User: I have a nanobody designed against an EthD domain-containing protein from Exophiala mesophila.

Target: MTANPGTIALHVLYPRDETSTFNLEYYLSTHMALAEKAWKEHGLLTYNVIEAPDPKSPYSIATFLTWEARGESGMDGVMAGFASELGKALAEDVPNFSNRTPAVVVGPVKASNSV

Starting nanobody: DVQLVESGGGLVQAGGSLRVSCAASGRTFGIAAMGWFRQAPGKEREFVAAITSSDGSTYYADSVKGRFTISRDSAKNTVYLQMNSLKPEDTAVYYCAANRFDFDNLLYEEGVYHYWGQGTQVTVSS

Backbone model:
């Protein structure tokens, strides 16, 4: 196993409870297409979207994204993506598919391996 | 789709106190954090304080820690910045900001905020 210091991971987690709603078709067809357009130039490499199989899971949808590390800290690309005009449009789009505030975890990948 | 309106700015003597407020209206459901930034003439806008909706956690710039307190009234979608022991260096336009993502340790970055108020002037005379 080797570290991959050239990438940043961004996890976006949508909470679930009895009142939460999530429009997965809109998310996949519209929101994520906008995310690709908004963030490709800022270093977005890949993403995976999962739907939690257990309906009692505290999260319904989770999106795992990877980015090129840029700048001295590694974080310049992902931060530029957040700050871009289309990145702001992505944040404003959240109420169109979800009634919950997503939790976000972002940071350098410290290890990865193929087994 | 969210409007932020600041109020409470004004002129105050050094050593004094002032409280500024920010009211959010419009599509306010799902706001994750609100905060304050300030911009002095000729300077870049800088982080002052932030508070999260999830658990009320607060964050402060080192320059204001111990003197300023951020708080919120969730029933009114309003955040407050209580500014004590004011110094001439605190003179600035104070901007309210809000976002929709519950970040961990990025709330000091203005780029993670999507909604901004027009600002309220705070002037601290010596």
């Amino acid at each position: 196993m080797t570290a991959n210091p050239g990438t940043i991971a961004l996890h976006v987690l949508y909470p679930r409870d009895e009142t939460s709603t999530f429009n997965l078709e809109y998310y996949l067809s519209t929101h994520m297409a906008l995310a690709e357009k908004a963030w490709k130039e800022h270093g977005l490499l890949t993403y995976n979207v999962i739907e939690a199989p257990d309906p009692k899971s505290p999260y319904s949808i989770a999106t795992f994204l990877t980015w090129e590390a840029r700048g001295e800290s590694g974080m310049d690309g992902v931060m530029a993506g957040f700050a871009s005009e289309l990145g702001k449009a992505l944040a404003e789009d959240v109420p169109n598919f979800s009634n919950r505030t997503p939790a976000v975890v972002v940071g350098p990948v410290k290890a990865s391996n193929s087994v | 789709d969210v409007q932020l309106v600041e109020s409470g700015g004004g002129l105050v003597q050094a050593g004094g106190s002032l409280r500024v407020s920010c009211a959010a209206s419009g599509r306010t459901f799902g706001i994750a954090a609100m905060g304050w930034f300030r911009q002095a003439p000729g300077k870049e806008r800088e982080f002052v304080a932030a508070i999260t909706s999830s658990d009320g956690s607060t964050y402060y710039a080192d320059s204001v820690k111990g003197r300023f307190t951020i708080s919120r009234d969730s029933a009114k979608n309003t955040v407050y910045l209580q500014m004590n022991s004011l110094k001439p260096e605190d003179t600035a336009v104070y901007y309210c900001a809000a976002n929709r993502f519950d970040f961990d340790n990025l709330l000091y970055e203005e780029g993670v905020y999507h909604y901004w108020g027009q600002g309220t002037q705070v002037t601290v005379s010596s």

How does it sit?

Expert: Every structure and outcome here is computed by a prediction model, not measured in an assay. Numbering is sequential along each chain, not by an antibody scheme.

CDR3 makes most of the contacts. Its D102 pairs backbone to backbone with target P102 and V104, at a strand's edge, flanked by binder F101 and F103. Other CDR3 residues lie against the target's helical M79, K88, A91, E92 and P95, while CDR1 reaches target P95, N96, N99 and T101.

User: Binder L106 rests on target V106. Should I expect L106Y to leave binding intact, or change it?

Expert: Change it, much for the better, in the prediction. Tyrosine keeps target V106 and adds M75 and M79, while binder F101 gains target F82. The larger ring probably covers hydrophobic surface that leucine cannot reach. This becomes the parent sequence, on which the next step builds.

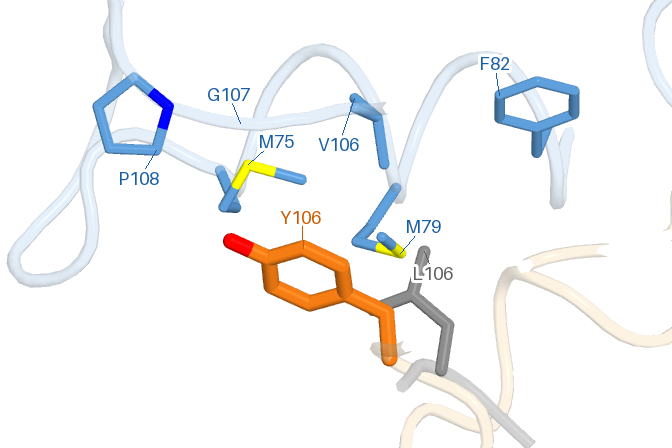
L106Y near target M75, M79 and V106, with the old side chain gray, the new one orange and target residues blue. Here and below, any dashes link polar atoms that lie close in one sampled model; some don't hold up in repeat predictions, and the text doesn't count them.

User: Consider D102L+Y106T, at the backbone pairing and the ring against target M75, M79 and V106. Does it raise, lower, or preserve binding?

Expert: It lowers predicted binding sharply, and the model cannot place the binder reliably. Threonine is probably too short for that patch, and leucine may disturb the loop, but their effects cannot be separated. The parent sequence stays.

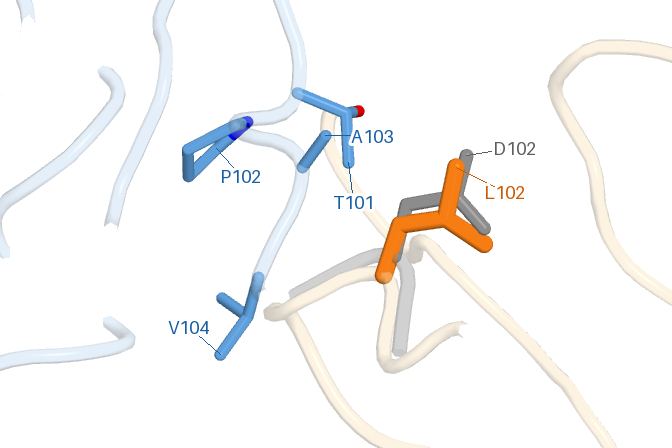
D102L beside target T101, P102, A103 and V104.

User: Binder N105 only grazes target V106. If the N105K variant were made, would it lose grip?

Expert: Yes, its modelled grip would loosen greatly. Lysine finds no stable partner, binder D102 loses both backbone hydrogen bonds, and binder F101 loses target V94. Asparagine may support the loop shape that pairing needs, so a residue with little contact can still matter.

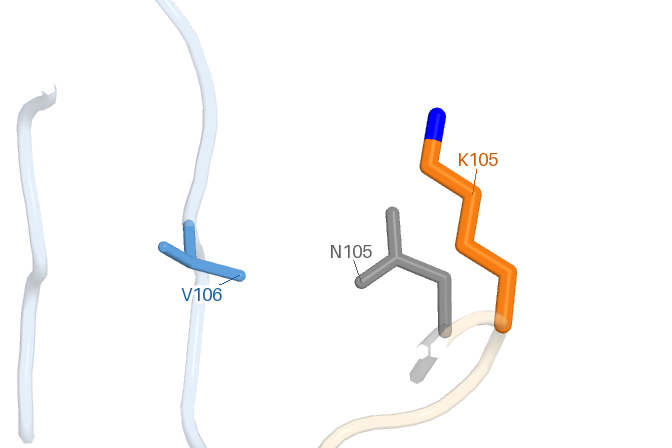
N105K near target V106.

User: Binder F103 lies against target F82, V104 and V106, and binder G111 brushes target M79, F82 and A83. Tell me whether F103R+G111Y affects binding.

Expert: It seems to: predicted binding weakens drastically, with no dependable pose. A charge on a hydrophobic patch and a bulky ring replacing glycine are both plausible causes.

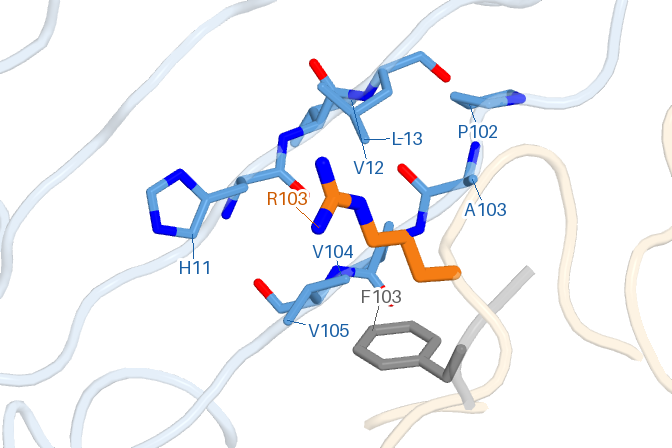
F103R, with the variant laid onto the parent's pose, near target P102, A103, V104 and V105.

User: Binder G30 hydrogen-bonds through its backbone to target T101, and binder D102 pairs with target P102 and V104. Would ordering G30S+D102N give me a better binder?

Expert: No, a worse one, by prediction. Both positions keep their backbone bonds, so the contacts do not explain the drop.

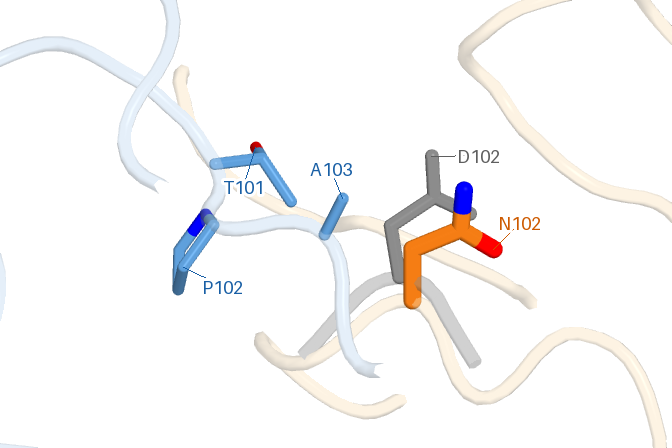
D102N beside target T101, P102 and A103.

User: Should I expect F103I+N105I to leave binding intact? It replaces the ring on target F82, V104 and V106, and the asparagine skimming V106.

Expert: Expect a large change for the worse, with no trustworthy pose. Hydrophobic side chains alone are evidently not enough. The ring's shape may matter, but losing N105 is already costly in N105K, so F103I cannot be singled out.

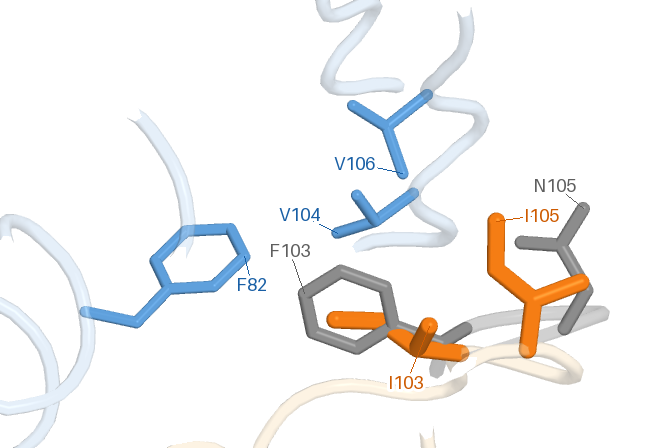
F103I+N105I near target F82, V104 and V106.

User: Consider Y115H, where the binder's tyrosine leans on target E92. Does it raise, lower, or preserve binding?

Expert: It lowers predicted binding. Histidine keeps the contact and adds a hydrogen bond, and binder R100 gains a salt bridge to E92, while binder D1 loses touch with it. These contacts do not account for the decline; extra polar bonds are no guarantee of improvement.

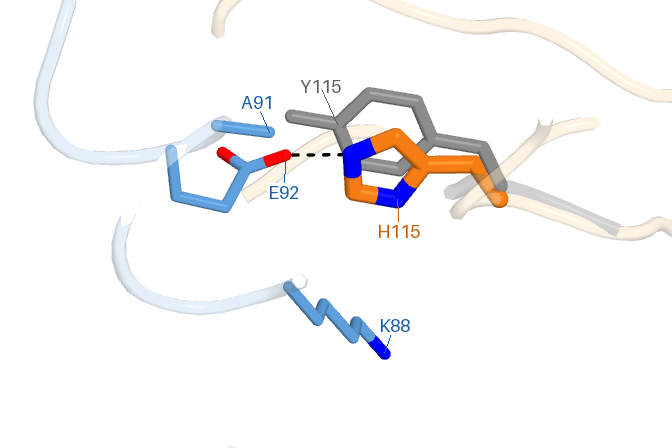
Y115H near target K88, A91 and E92.

User: Binder R100 sits against target P95. Would the R100Y variant lose grip?

Expert: Yes, its computed grip would loosen considerably. Tyrosine lies on target A91 and E92 instead, and binder H114 and Y115 gain hydrogen bonds, but binder R27 loses target P95 and N96. The ring may unseat CDR1, and it also removes a positive charge near acidic E92.

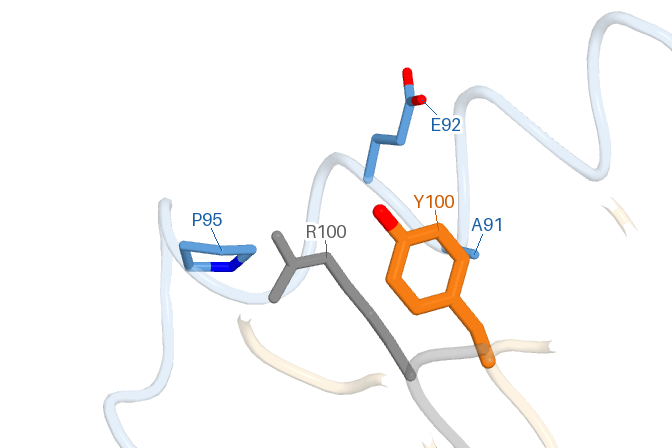
R100Y near target A91, E92 and P95.

User: Binder F101 touches target F82, A91, V94, P102 and V104, next to D102's backbone pairing. Tell me whether F101Y+D102N affects binding.

Expert: It doesn't appear to, in the model. Tyrosine keeps all those contacts except V94, and asparagine keeps the pairing. Both resemble what they replace, though opposing effects could cancel. Neither is carried forward from this step.

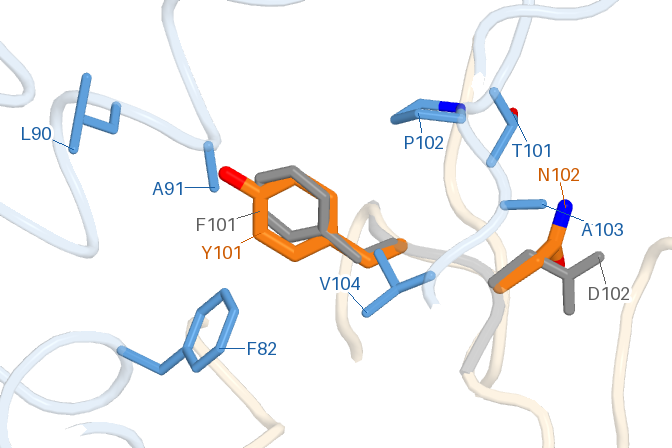
F101Y+D102N near target F82, A91, P102 and V104.

User: Binder F29 rests against target N99. Would ordering F29S give me a better binder?

Expert: No, an equivalent one is predicted. Serine makes no lasting contact, which suggests that the ring contributes little against this polar loop. The parent sequence keeps F29.

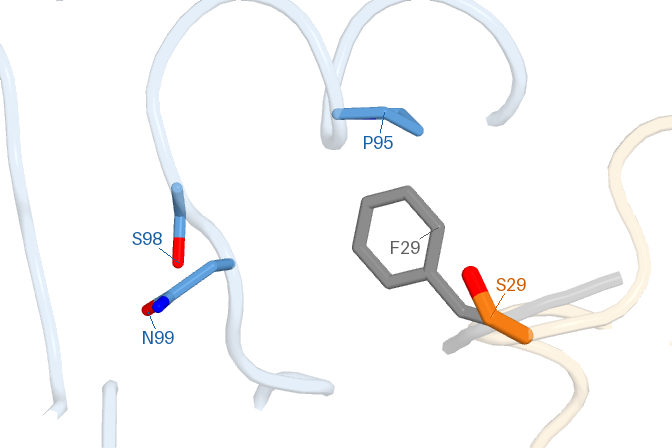
F29S near target P95, S98 and N99.

User: Binder Y106 covers target M75, M79 and V106, and binder G111 just reaches target M79, F82 and A83. Should I expect Y106L+G111E to leave binding intact, or change it?

Expert: Change it, for the worse, as modelled. Glutamate settles against target M79 and A83, but leucine retains only V106. Binder F101 also loses target F82, and binder F103 loses target V106. Undoing the earlier tyrosine gain is the likely cause.

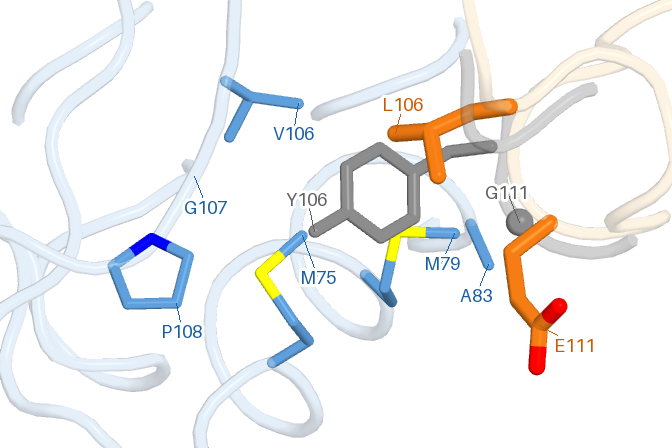
Y106L+G111E near target M75, M79, A83 and V106.

User: Consider F101Y+Y108D. Binder F101 contacts target F82, A91, V94, P102 and V104, while binder Y108 has no consistent partner. Does it raise, lower, or preserve binding?

Expert: It raises predicted binding, giving a new parent sequence. Y101 again keeps everything but V94, and D108 makes no stable contact, so the interface offers no clear explanation. Aspartate might favor the loop's bound shape, but neither substitution is tested alone.

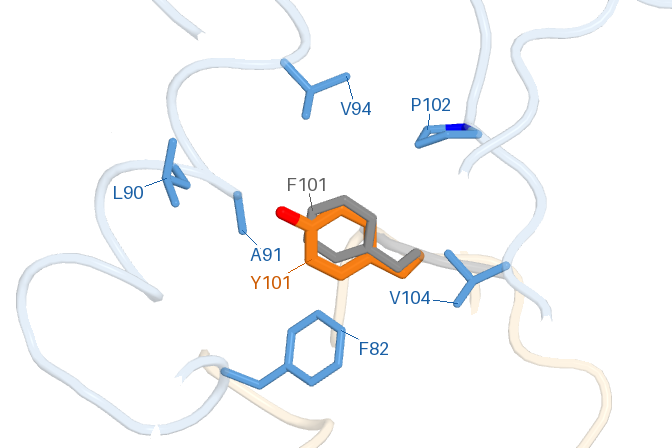
F101Y near target F82, A91, V94, P102 and V104.

User: Binder Y101 now lies on target F82, A91, P102 and V104, and binder Y115 on target E92. Would the Y101K+Y115P variant lose grip?

Expert: Yes, its predicted grip would loosen severely, leaving no reliable pose. Lysine would bring charge into a hydrophobic site, and proline could distort the base of CDR3. Either might suffice.

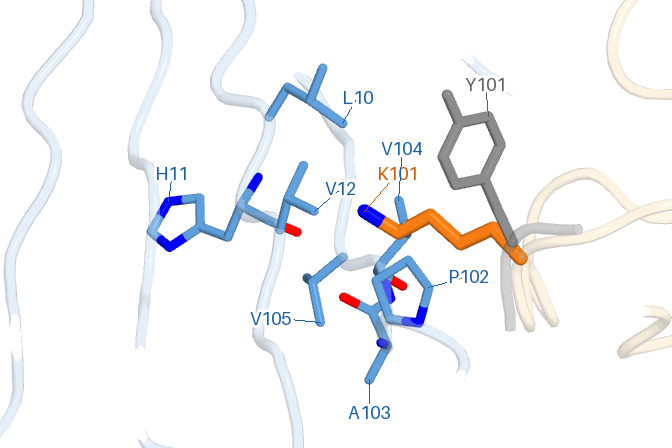
Y101K, with the variant laid onto the parent's pose, near target P102, A103, V104 and V105.

User: Binder G111 skims target M79, F82 and A83, and binder V112 touches M79. Tell me whether G111E+V112I affects binding.

Expert: It seems to: modelled binding improves, and both join the parent sequence. Glutamate lies against target M79 and A83, presumably through its methylene groups, and isoleucine stays on M79. Together they may cover this helix more fully. The credit cannot be divided, but the result supports blaming Y106L for the earlier decline with G111E.

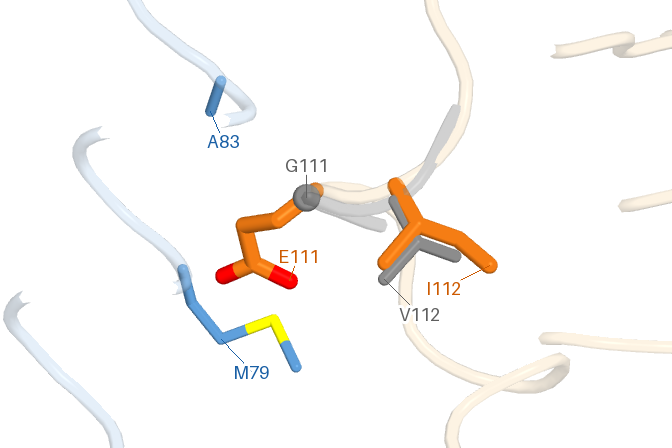
G111E+V112I near target M79 and A83.

User: Binder R27 lies along target P95 and hydrogen-bonds to N96. Would ordering R27W give me a better binder?

Expert: No, the prediction is a worse one. Tryptophan holds no steady contact, and although binder F29 picks up target P95 and T101, binder R100 loses target A91. Arginine's flexible stem and polar tip probably suit this helix end better than a rigid ring.

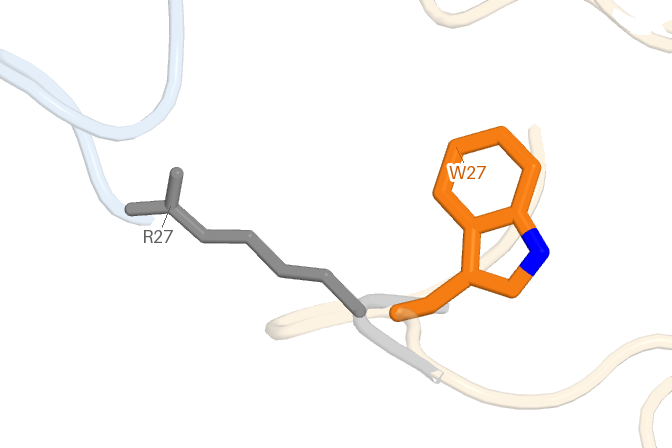
R27W, with the old binder laid onto the new pose and no target residue close enough to draw.

User: Binder F29 touches target N99, and binder Y101 touches target F82, A91, P102 and V104. Should I expect F29S+Y101L to leave binding intact?

Expert: Expect a change for the worse. Serine again loses N99, leucine keeps only P102 and V104, and binder R100 and I112 lose target A91 and M79, respectively. Since F29S alone is neutral on an earlier parent, the likelier cause is leucine failing to span from strand to helices.

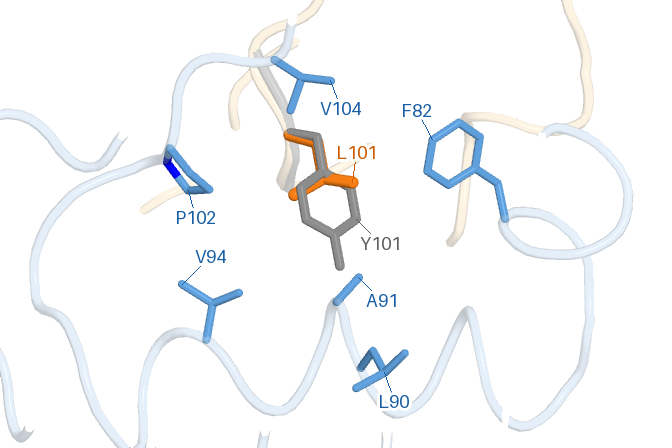
Y101L near target F82, A91, P102 and V104.

User: Consider Y115V, where the binder's tyrosine now contacts target K88 and E92. Does it raise, lower, or preserve binding?

Expert: It raises predicted binding and is carried forward. Valine hardly reaches target E92, but binder R27 gains a salt bridge and a hydrogen bond to that residue, and binder R100 moves against it. Removing the ring may make room for the arginines. Y115H also brings R100 to E92 yet fares worse, so R27's approach may be the difference.

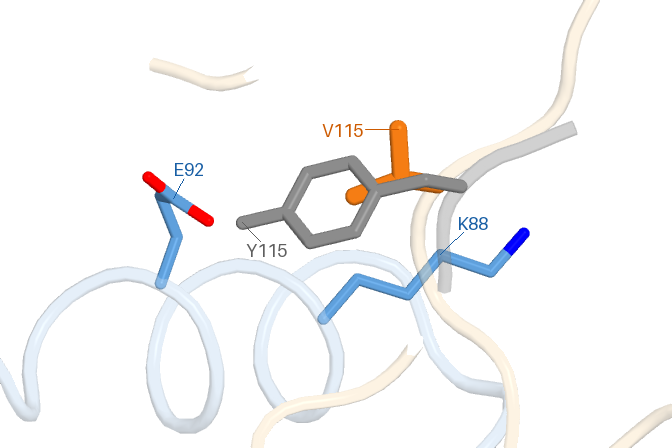
Y115V near target K88 and E92.

User: Which design is best overall?

Expert: The one carrying F101Y+L106Y+Y108D+G111E+V112I+Y115V. It is predicted to bind far better than the start, with a confidently modelled interface.

Final nanobody: DVQLVESGGGLVQAGGSLRVSCAASGRTFGIAAMGWFRQAPGKEREFVAAITSSDGSTYYADSVKGRFTISRDSAKNTVYLQMNSLKPEDTAVYYCAANRYDFDNYLDEEEIYHVWGQGTQVTVSS

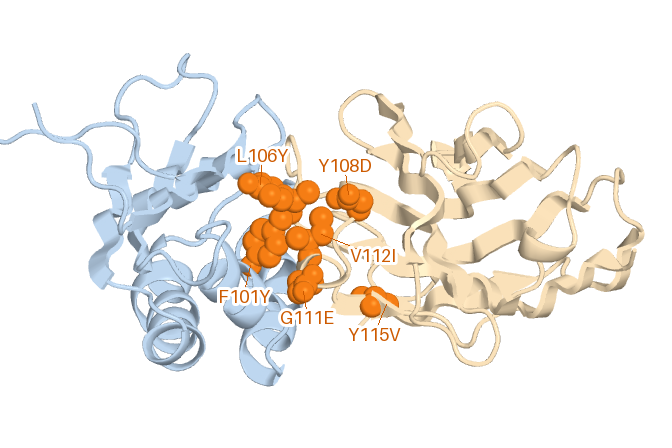
The whole final complex, with the target pale blue, the binder pale orange and side chains that differ from the start as orange spheres.

User: What does this target want from a binder?

Expert: The predictions favor aromatic rings on its hydrophobic face: phenylalanine or tyrosine at binder 101 against target F82, A91, P102 and V104, and tyrosine at binder 106 against target M75, M79 and V106. Binder F103 looks worth keeping, though it is only changed in pairs. They also favor an intact backbone pairing from binder 102 to target P102 and V104, apparently supported by binder N105.

Around target E92, P95 and N96, they favor arginines at binder 27 and 100, with a small valine at 115. Binder E111 with I112 suits target M79 and A83, and D108 accompanies a gain without a steady contact, while binder 29 tolerates serine.

They disfavor aromatics in place of those arginines, histidine at 115, replacing N105, and variants that put smaller or charged side chains at binder 101, 103 or 106.